The starting design is a nanobody of 117 residues, set against a YdhG-like domain-containing protein from Maritalea. Numbering runs sequentially along each chain, not by an antibody scheme.

Target: MTEITPEQFLQTIEDPQRRADCTRIHDMMLAASDWPAKMWGPCVIGYSSYKYKYPSGHSGETFRIGFANRKNQITLYILWYPDKDDPLLAKLGKHKIGKGCLYIKRLSDIDESVLEQLIARAVREFGQRHEIVE

Starting nanobody: EVQLVESGGGLVQPGGSLRLSCVGSGRTSDLIFTGWYRQAPGQEPEFLARISRAKFIIYADSVKGRFTISRDLAKSTVYLQMDYLKPEDTAVYYCNALSSGHYERAWGQGTQVTVSS

Backbone model:
Amino acid sequence: MTEITPEQFLQTIEDPQRRADCTRIHDMMLAASDWPAKMWGPCVIGYSSYKYKYPSGHSGETFRIGFANRKNQITLYILWYPDKDDPLLAKLGKHKIGKGCLYIKRLSDIDESVLEQLIARAVREFGQRHEIVE
Amino acid sequence: EVQLVESGGGLVQPGGSLRLSCVGSGRTSDLIFTGWYRQAPGQEPEFLARISRAKFIIYADSVKGRFTISRDLAKSTVYLQMDYLKPEDTAVYYCNALSSGHYERAWGQGTQVTVSS
């Protein structure tokens, strides 16, 4: 059984550029939230948590915001209802969006101050957009 | 390691203003954020404001519009300007910071603010 901290996980990233980018994103997540961080899978760092229960009766627990170090991209879980007309996304730089997430390849492709604003918005808006059992 | 020292507290009348200072020493270039909390006797600590390395600022709703956080990097100092003070603002005010090296939190010793006529 291996339970590593987010900081230990970051040190396992072999590519120096990717390691620096993920470490910087980790610091942004902490600055925006001041929430406790832990691993939520082999490559996912999550900040805080919440419990959910669907009308079907399915329930579970997951992180509030987070990111993953993927082979070809970094995935940031900070977009609950993405809108292509979002003015922050328009200023961000090179990215893609998906269902509830933002994809970037490297921080040098984007404006870090805009990314920090996006993360802070996700933190501020979390309670407004999620039903939390606890 | 980072050490923080607060100053600027004191006695002030309702409606008055104070500016608190938090002077950092040591490895202050490693800080992720610096912020302010307060604690009144018998109460839990209350978050007030936080400023990140990139100057992103977050305020607690209870102090928006009355308190302003700012930073002077050359002096390694973070300020909390407190306006329109109320008796409910009476507390010990603490600054804190989170460093990126060991992800450890540093706290100052606190400075007393008393708002009364």
């Amino acid at each position: 059984m291996t339970e590593i901290t987010p900081e230990q996980f970051l040190q396992t990233i072999e590519d120096p550029q990717r390691r620096a980018d993920c470490t910087r994103i980790h610091d942004m997540m902490l600055a925006a939230s001041d929430w406790p961080a832990k691993m939520w899978g082999p490559c996912v760092i999550g900040y805080s948590s919440y419990k959910y229960k669907y009308p079907s009766g399915h329930s579970g627990e997951t992180f509030r915001i987070g990111f993953a170090n993927r082979k070809n991209q970094i995935t940031l879980y900070i977009l609950w209802y993405p809108d292509k007309d979002d003015p922050l996304l328009a200023k961000l730089g090179k990215h893609k969006i998906g269902k509830g997430c933002l994809y970037i390849k490297r921080l040098s492709d984007i404006d870090e101050s805009v990314l920090e604003q996006l993360i802070a918005r996700a933190v501020r808006e979390f309670g407004q957009r999620h039903e939390i059992v606890e | 390691e980072v050490q923080l020292v607060e100053s600027g507290g004191g006695l002030v009348q309702p409606g008055g203003s104070l500016r608190l200072s938090c002077v950092g020493s040591g490895r202050t270039s490693d800080l992720i954020f610096t912020g302010w909390y307060r604690q009144a006797p018998g109460q839990e600590p209350e978050f007030l404001a936080r400023i990140s390395r990139a100057k992103f600022i977050i305020y607690a709703d209870s102090v928006k519009g009355r308190f302003t956080i700012s930073r002077d990097l050359a002096k390694s100092t973070v300020y909390l300007q407190m306006d329109y003070l109320k008796p409910e603002d009476t507390a010990v005010y603490y600054c804190n910071a989170l460093s990126s090296g060991h992800y450890e939190r540093a706290w100052g010793q606190g400075t007393q603010v008393t708002v009364s006529s």

The nanobody lies across a mostly helical surface. Its CDR1 residues Ile32 and Phe33 and CDR3 residues Leu98 and Tyr103 cover the target helix bearing Asp27, Leu30 and Ala31. CDR2 reaches from there to a second target helix, around Glu116, while the binder's Tyr37 and Arg105 hold Asp34 in a target loop. Every structure and binding change here is computed, reflecting a model's judgement of each interface rather than a measurement.

## Variant 1: Y103W

How does Y103W affect predicted recognition of the target?

Result: Recognition is predicted to suffer badly. The binder's Tyr103 packs against the target's Glu7, His26, Asp27 and Leu30 and hydrogen-bonds to Asp27. Tryptophan is bulkier and lacks the hydroxyl, and either difference could matter, but no reliable complex emerges to tell us. The starting design remains our working design.

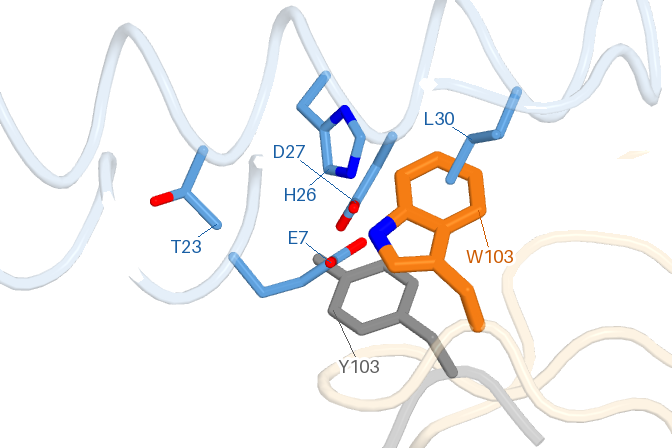
Y103W laid onto the earlier pose near Glu7, His26, Asp27 and Leu30, with the old side chain gray, the new one orange and target residues blue. Dashes in these pictures mark polar contacts in a single prediction; some don't hold up in repeat predictions, and the text doesn't count them.

## Variant 2: R50Q

Does R50Q do anything to predicted binding?

Result: Yes, it sharply weakens it in the model. Arg50, in CDR2, hydrogen-bonds to the backbone of the target's Ala31 and Ala32. Carbonyls near a helix end suit a long, positive donor, and the shorter, neutral glutamine probably cannot serve them as well. Its placement is uncertain, and we keep arginine.

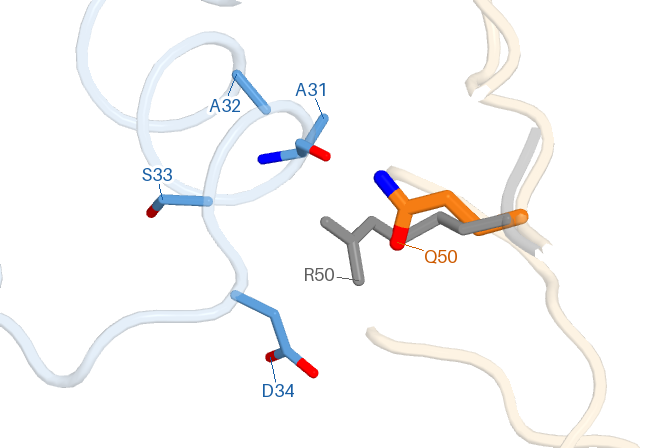
R50Q overlaid on the earlier pose, beside target residues Ala31 to Asp34.

## Variant 3: S100V+Y103W

Is S100V+Y103W a predicted gain, a loss or neutral?

Result: A large predicted loss, with no trustworthy pose. The binder's Ser100, in CDR3, only grazes the target's Asp27. Since Y103W does comparable harm alone, we learn only that valine fails to rescue it. Neither change is kept.

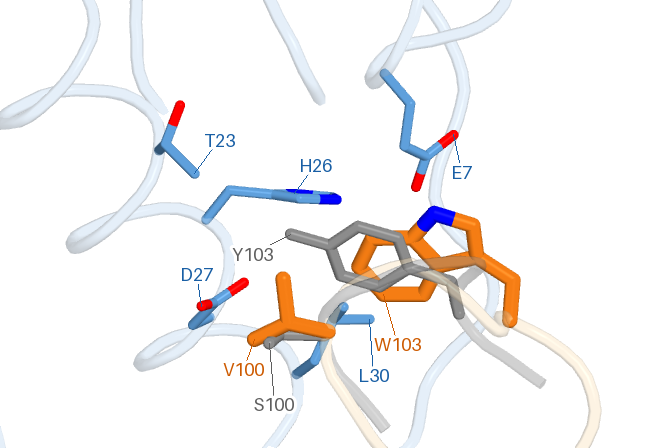
S100V+Y103W superimposed on the earlier pose, near the target's Glu7, His26, Asp27 and Leu30.

## Variant 4: S52R+F56Y

What does S52R+F56Y do to modelled binding?

Result: It is predicted to weaken binding greatly. In CDR2, Ser52 hydrogen-bonds to the target's Glu116, and Phe56 rests on Glu116, Gln117 and Ala120. Arginine complements glutamate in charge but may be too long for serine's place, while tyrosine adds a hydroxyl to a packing ring. The pose becomes uncertain, we cannot separate the two effects, and both changes are dropped.

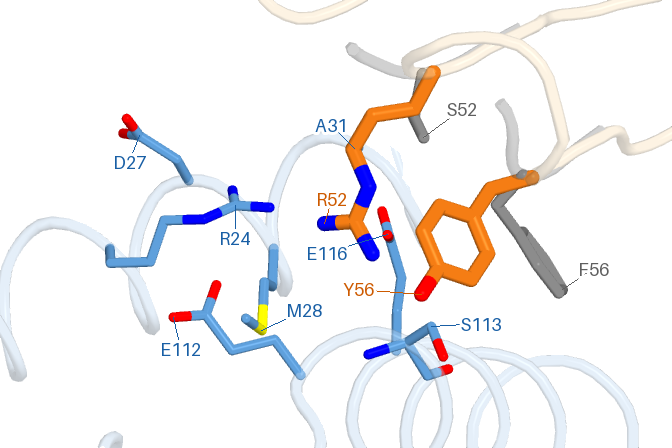
S52R+F56Y laid onto the earlier pose, with target residues including Asp27, Ala31 and Glu116.

## Variant 5: S52K+A54R

Would S52K+A54R hurt the binder's predicted grip?

Result: Yes, it is expected to weaken it severely. Lysine replaces the serine bonded to the target's Glu116, and arginine replaces an alanine that just brushes Arg24 and Glu116. Crowding, or repulsion from Arg24, is plausible, but the model settles on no convincing arrangement. The working design stands.

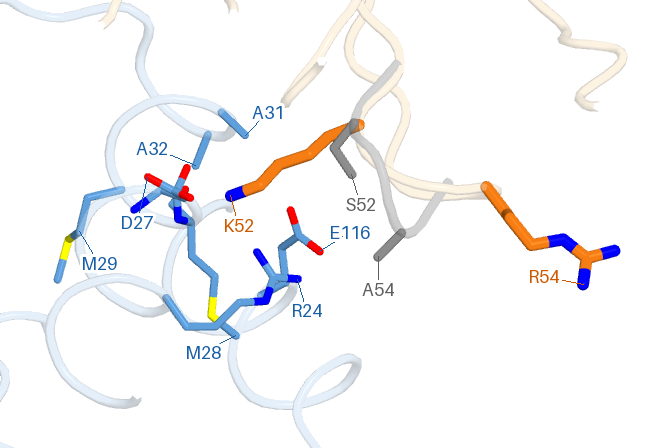
S52K+A54R overlaid on the earlier pose, near the target's Arg24, Asp27 and Glu116.

## Variant 6: A54L

What is the effect of A54L on modelled recognition?

Result: Predicted recognition improves. Where alanine hardly reached the target, the binder's Leu54 packs against Glu112. Even glutamate has a hydrocarbon stem for leucine to lean on. Next door, the binder's Arg53 gains a salt bridge to the target's Asp27, so the benefit may be partly indirect. A54L joins the working design.

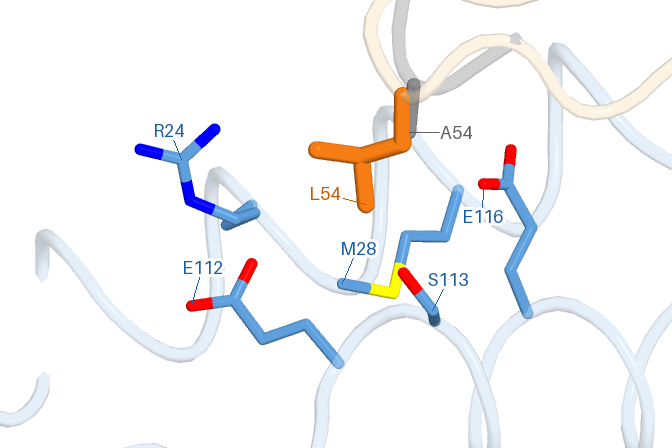
A54L beside the target's Arg24, Met28, Glu112, Ser113 and Glu116.

## Variant 7: S100R+Y103W

Does S100R+Y103W alter computed binding at all?

Result: Yes, predicted binding falls steeply. Arginine could in principle pair with the target's Asp27, but the variant also removes Tyr103, which already bonds to it. As with each tryptophan variant so far, no dependable pose appears. We carry forward only A54L.

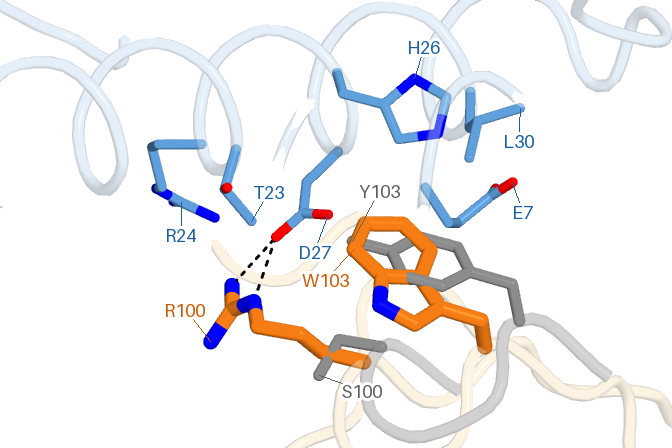
S100R+Y103W with target residues including Arg24, His26, Asp27 and Leu30.

## Variant 8: S52L

How should we label S52L for predicted binding: gain, loss or neutral?

Result: A large predicted loss. Leucine packs on the target's Ala31 and Glu116 but cannot supply serine's side-chain hydrogen bond. The binder's Ser100 gains a bond to Asp27, while its Phe33 loses contact with Leu30. This suggests that extra bulk at position 52 shifts the whole fit. Serine stays.

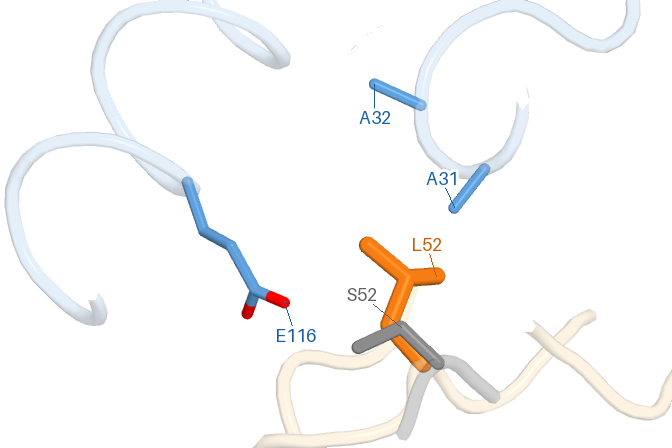
S52L next to the target's Ala31, Ala32 and Glu116.

## Variant 9: R53Y+Y103F

What does R53Y+Y103F do to predicted binding?

Result: It weakens modelled binding drastically, leaving the pose unresolved. The binder's Arg53 sits near the target's like-charged Arg24, but also forms a salt bridge with Asp27. Tyrosine removes that charge, while phenylalanine at 103 removes a hydroxyl. Two polar links to Asp27 thus go together, and we cannot blame either alone. Both changes are discarded.

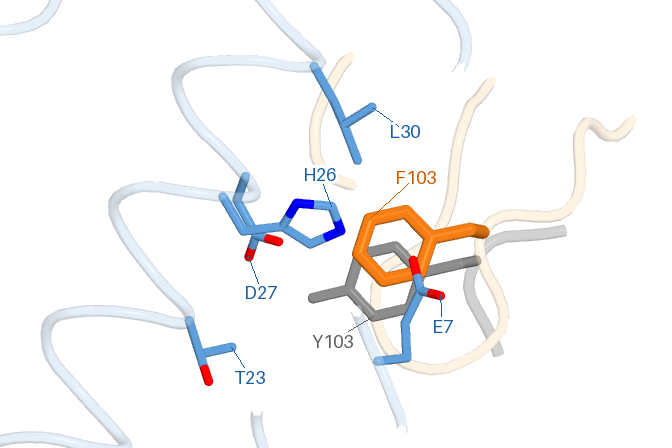
The Y103F change laid onto the earlier pose, near the target's Glu7, His26, Asp27 and Leu30.

## Variant 10: K55G+R105K

Would K55G+R105K loosen the modelled hold on the target?

Result: No, it is predicted to improve it. In CDR3, Lys105 keeps the salt bridge that arginine made with the target's Asp34. In CDR2, neither lysine nor glycine at 55 touches the target consistently. Glycine might ease the loop's turn, but the contacts do not explain the gain or assign it to one change. Both join A54L in the working design.

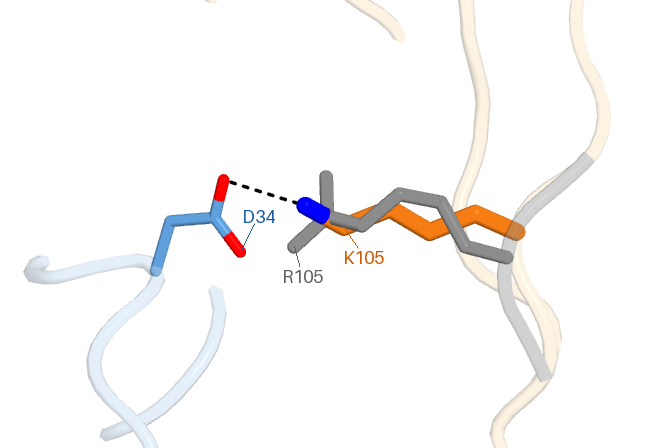
The R105K change beside the target's Asp34.

## Variant 11: F56A

How does predicted recognition respond to F56A?

Result: It suffers in the model. The binder's Phe56 covers the target's Glu116, Gln117 and Ala120, whereas alanine only skims Glu116. Arg50 of the binder gains a hydrogen bond to the target's Ser33 backbone, apparently too little to offset the lost packing. We leave this change behind.

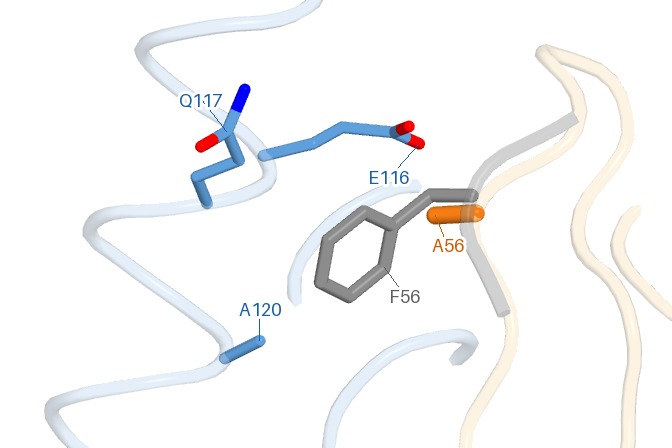
F56A against the target's Glu116, Gln117 and Ala120.

## Variant 12: S100R

Does S100R alone make any difference to computed binding?

Result: Yes, it is predicted to weaken it. Unlike serine, Arg100 forms a salt bridge with the target's Asp27. However, it also approaches the target's positive Arg24, and the binder's Tyr103 stops packing on Asp27. The new bridge seems to cost more than it brings, so Ser100 remains.

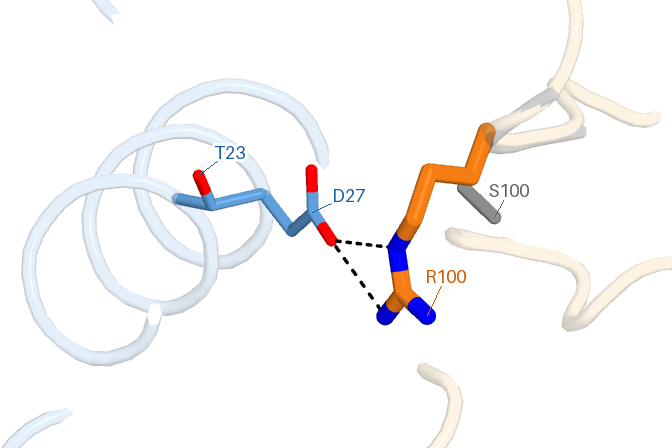
S100R near the target's Thr23 and Asp27.

## Variant 13: S52L

With K55G+R105K now in place, is S52L a predicted gain, a loss or neutral?

Result: A predicted loss, though milder than before. Leucine trades serine's hydrogen bond for packing on the target's Ala31, Ala32 and Glu116. The binder's Leu54 reaches Ser113, and the backbone at 54 and 56 bonds to Glu116. Yet Phe33 again loses the target's Leu30, suggesting that added contacts cannot compensate for a disturbed fit. The working design is unchanged.

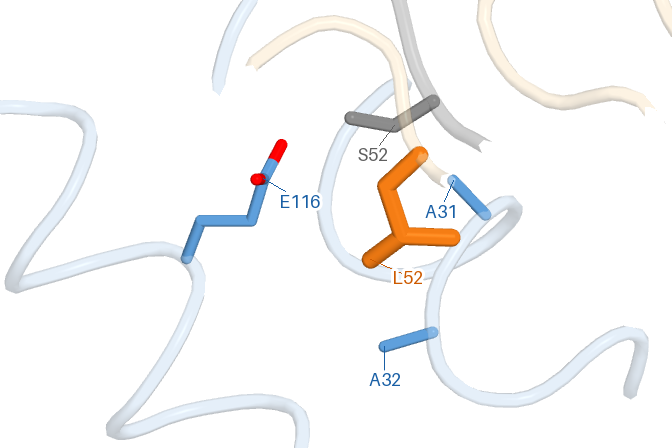
S52L in the updated design, beside the target's Ala31, Ala32 and Glu116.

## Variant 14: K105M

What does K105M do to expected binding?

Result: Predicted binding weakens dramatically, and no credible pose remains. Methionine is long and flexible like lysine, but uncharged, so it cannot form the salt bridge to the target's Asp34. Since both arginine and lysine serve here, positive charge is probably what counts. We retain Lys105.

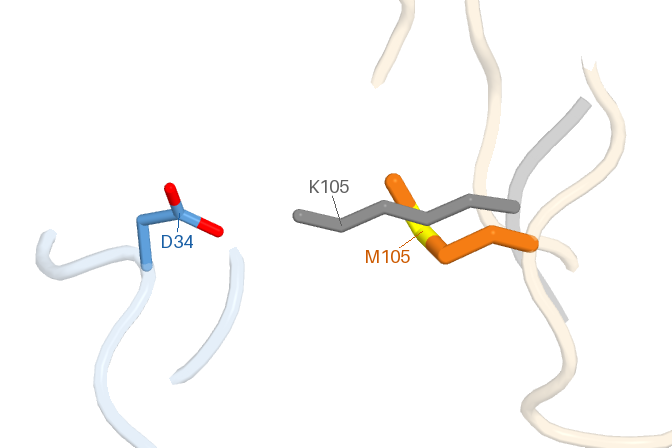
K105M with the target's Asp34.

## Variant 15: F56V

Would F56V hurt the binder's computed grip?

Result: No, it is expected to improve it. Valine keeps the packing on the target's Glu116 and Gln117, though it no longer reaches Ala120. Considering alanine too, we can infer that position 56 needs enough bulk to meet the helix, and that a compact branch may fit more easily than a ring. F56V enters the working design.

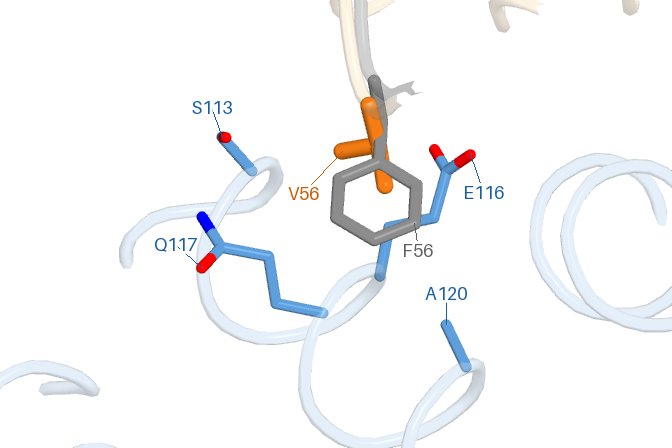
F56V beside the target's Ser113, Glu116, Gln117 and Ala120.

## Variant 16: L54Y+Y103N

How does L54Y+Y103N affect modelled recognition?

Result: Predicted recognition suffers heavily. The binder's Leu54 packs on the target's Glu112 and Glu116, whereas tyrosine leaves Glu112 and lies against Arg24, Met28 and Glu116. Asn103 gives up tyrosine's broad packing and hydrogen bond, scarcely reaching Glu7. The binder's Val56 also loses Gln117, although Ser100 gains a bond to Asp27. The loss at 103 is a likely contributor, but it is not isolated here. Neither change is kept.

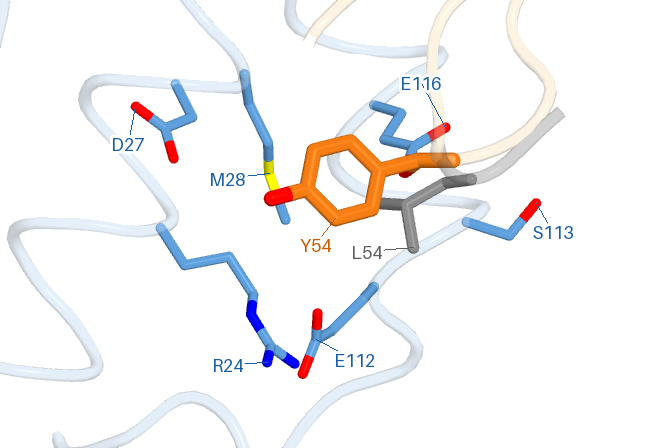
The L54Y change among target residues including Arg24, Met28, Glu112 and Glu116.

## What this target wants

The best design overall carries A54L+K55G+F56V+R105K. Its interface is modelled with confidence, and it is predicted to bind far better than the start.

Final nanobody: EVQLVESGGGLVQPGGSLRLSCVGSGRTSDLIFTGWYRQAPGQEPEFLARISRLGVIIYADSVKGRFTISRDLAKSTVYLQMDYLKPEDTAVYYCNALSSGHYEKAWGQGTQVTVSS

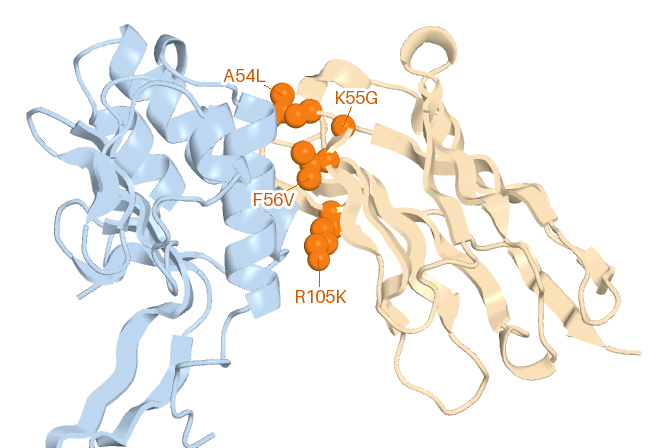
The final complex, with the target pale blue, the binder pale orange and side chains that differ from the start as orange spheres.

The predictions favor a nonpolar core ringed by specific polar links. The binder's Ile32, Phe33, Ile58 and Leu98 cover the target's Leu30, Ala31 and Ala32, though none was varied. Around them, the model prefers Arg50 for the target's backbone carbonyls and a positive residue at 105, alongside Tyr37, for Asp34. The target's Asp27 is held by Arg53 and Tyr103, and every variant replacing that tyrosine fares far worse.

Against the second helix, the predictions favor a small hydrogen-bonding serine at 52 and medium aliphatic side chains, leucine at 54 and valine at 56, with glycine at 55 supported only together with Lys105. They argue against bulk at 52, trimming 56 to alanine, removing the charge at 105, and placing arginine at 100, where it approaches the target's Arg24 and appears to disturb Tyr103.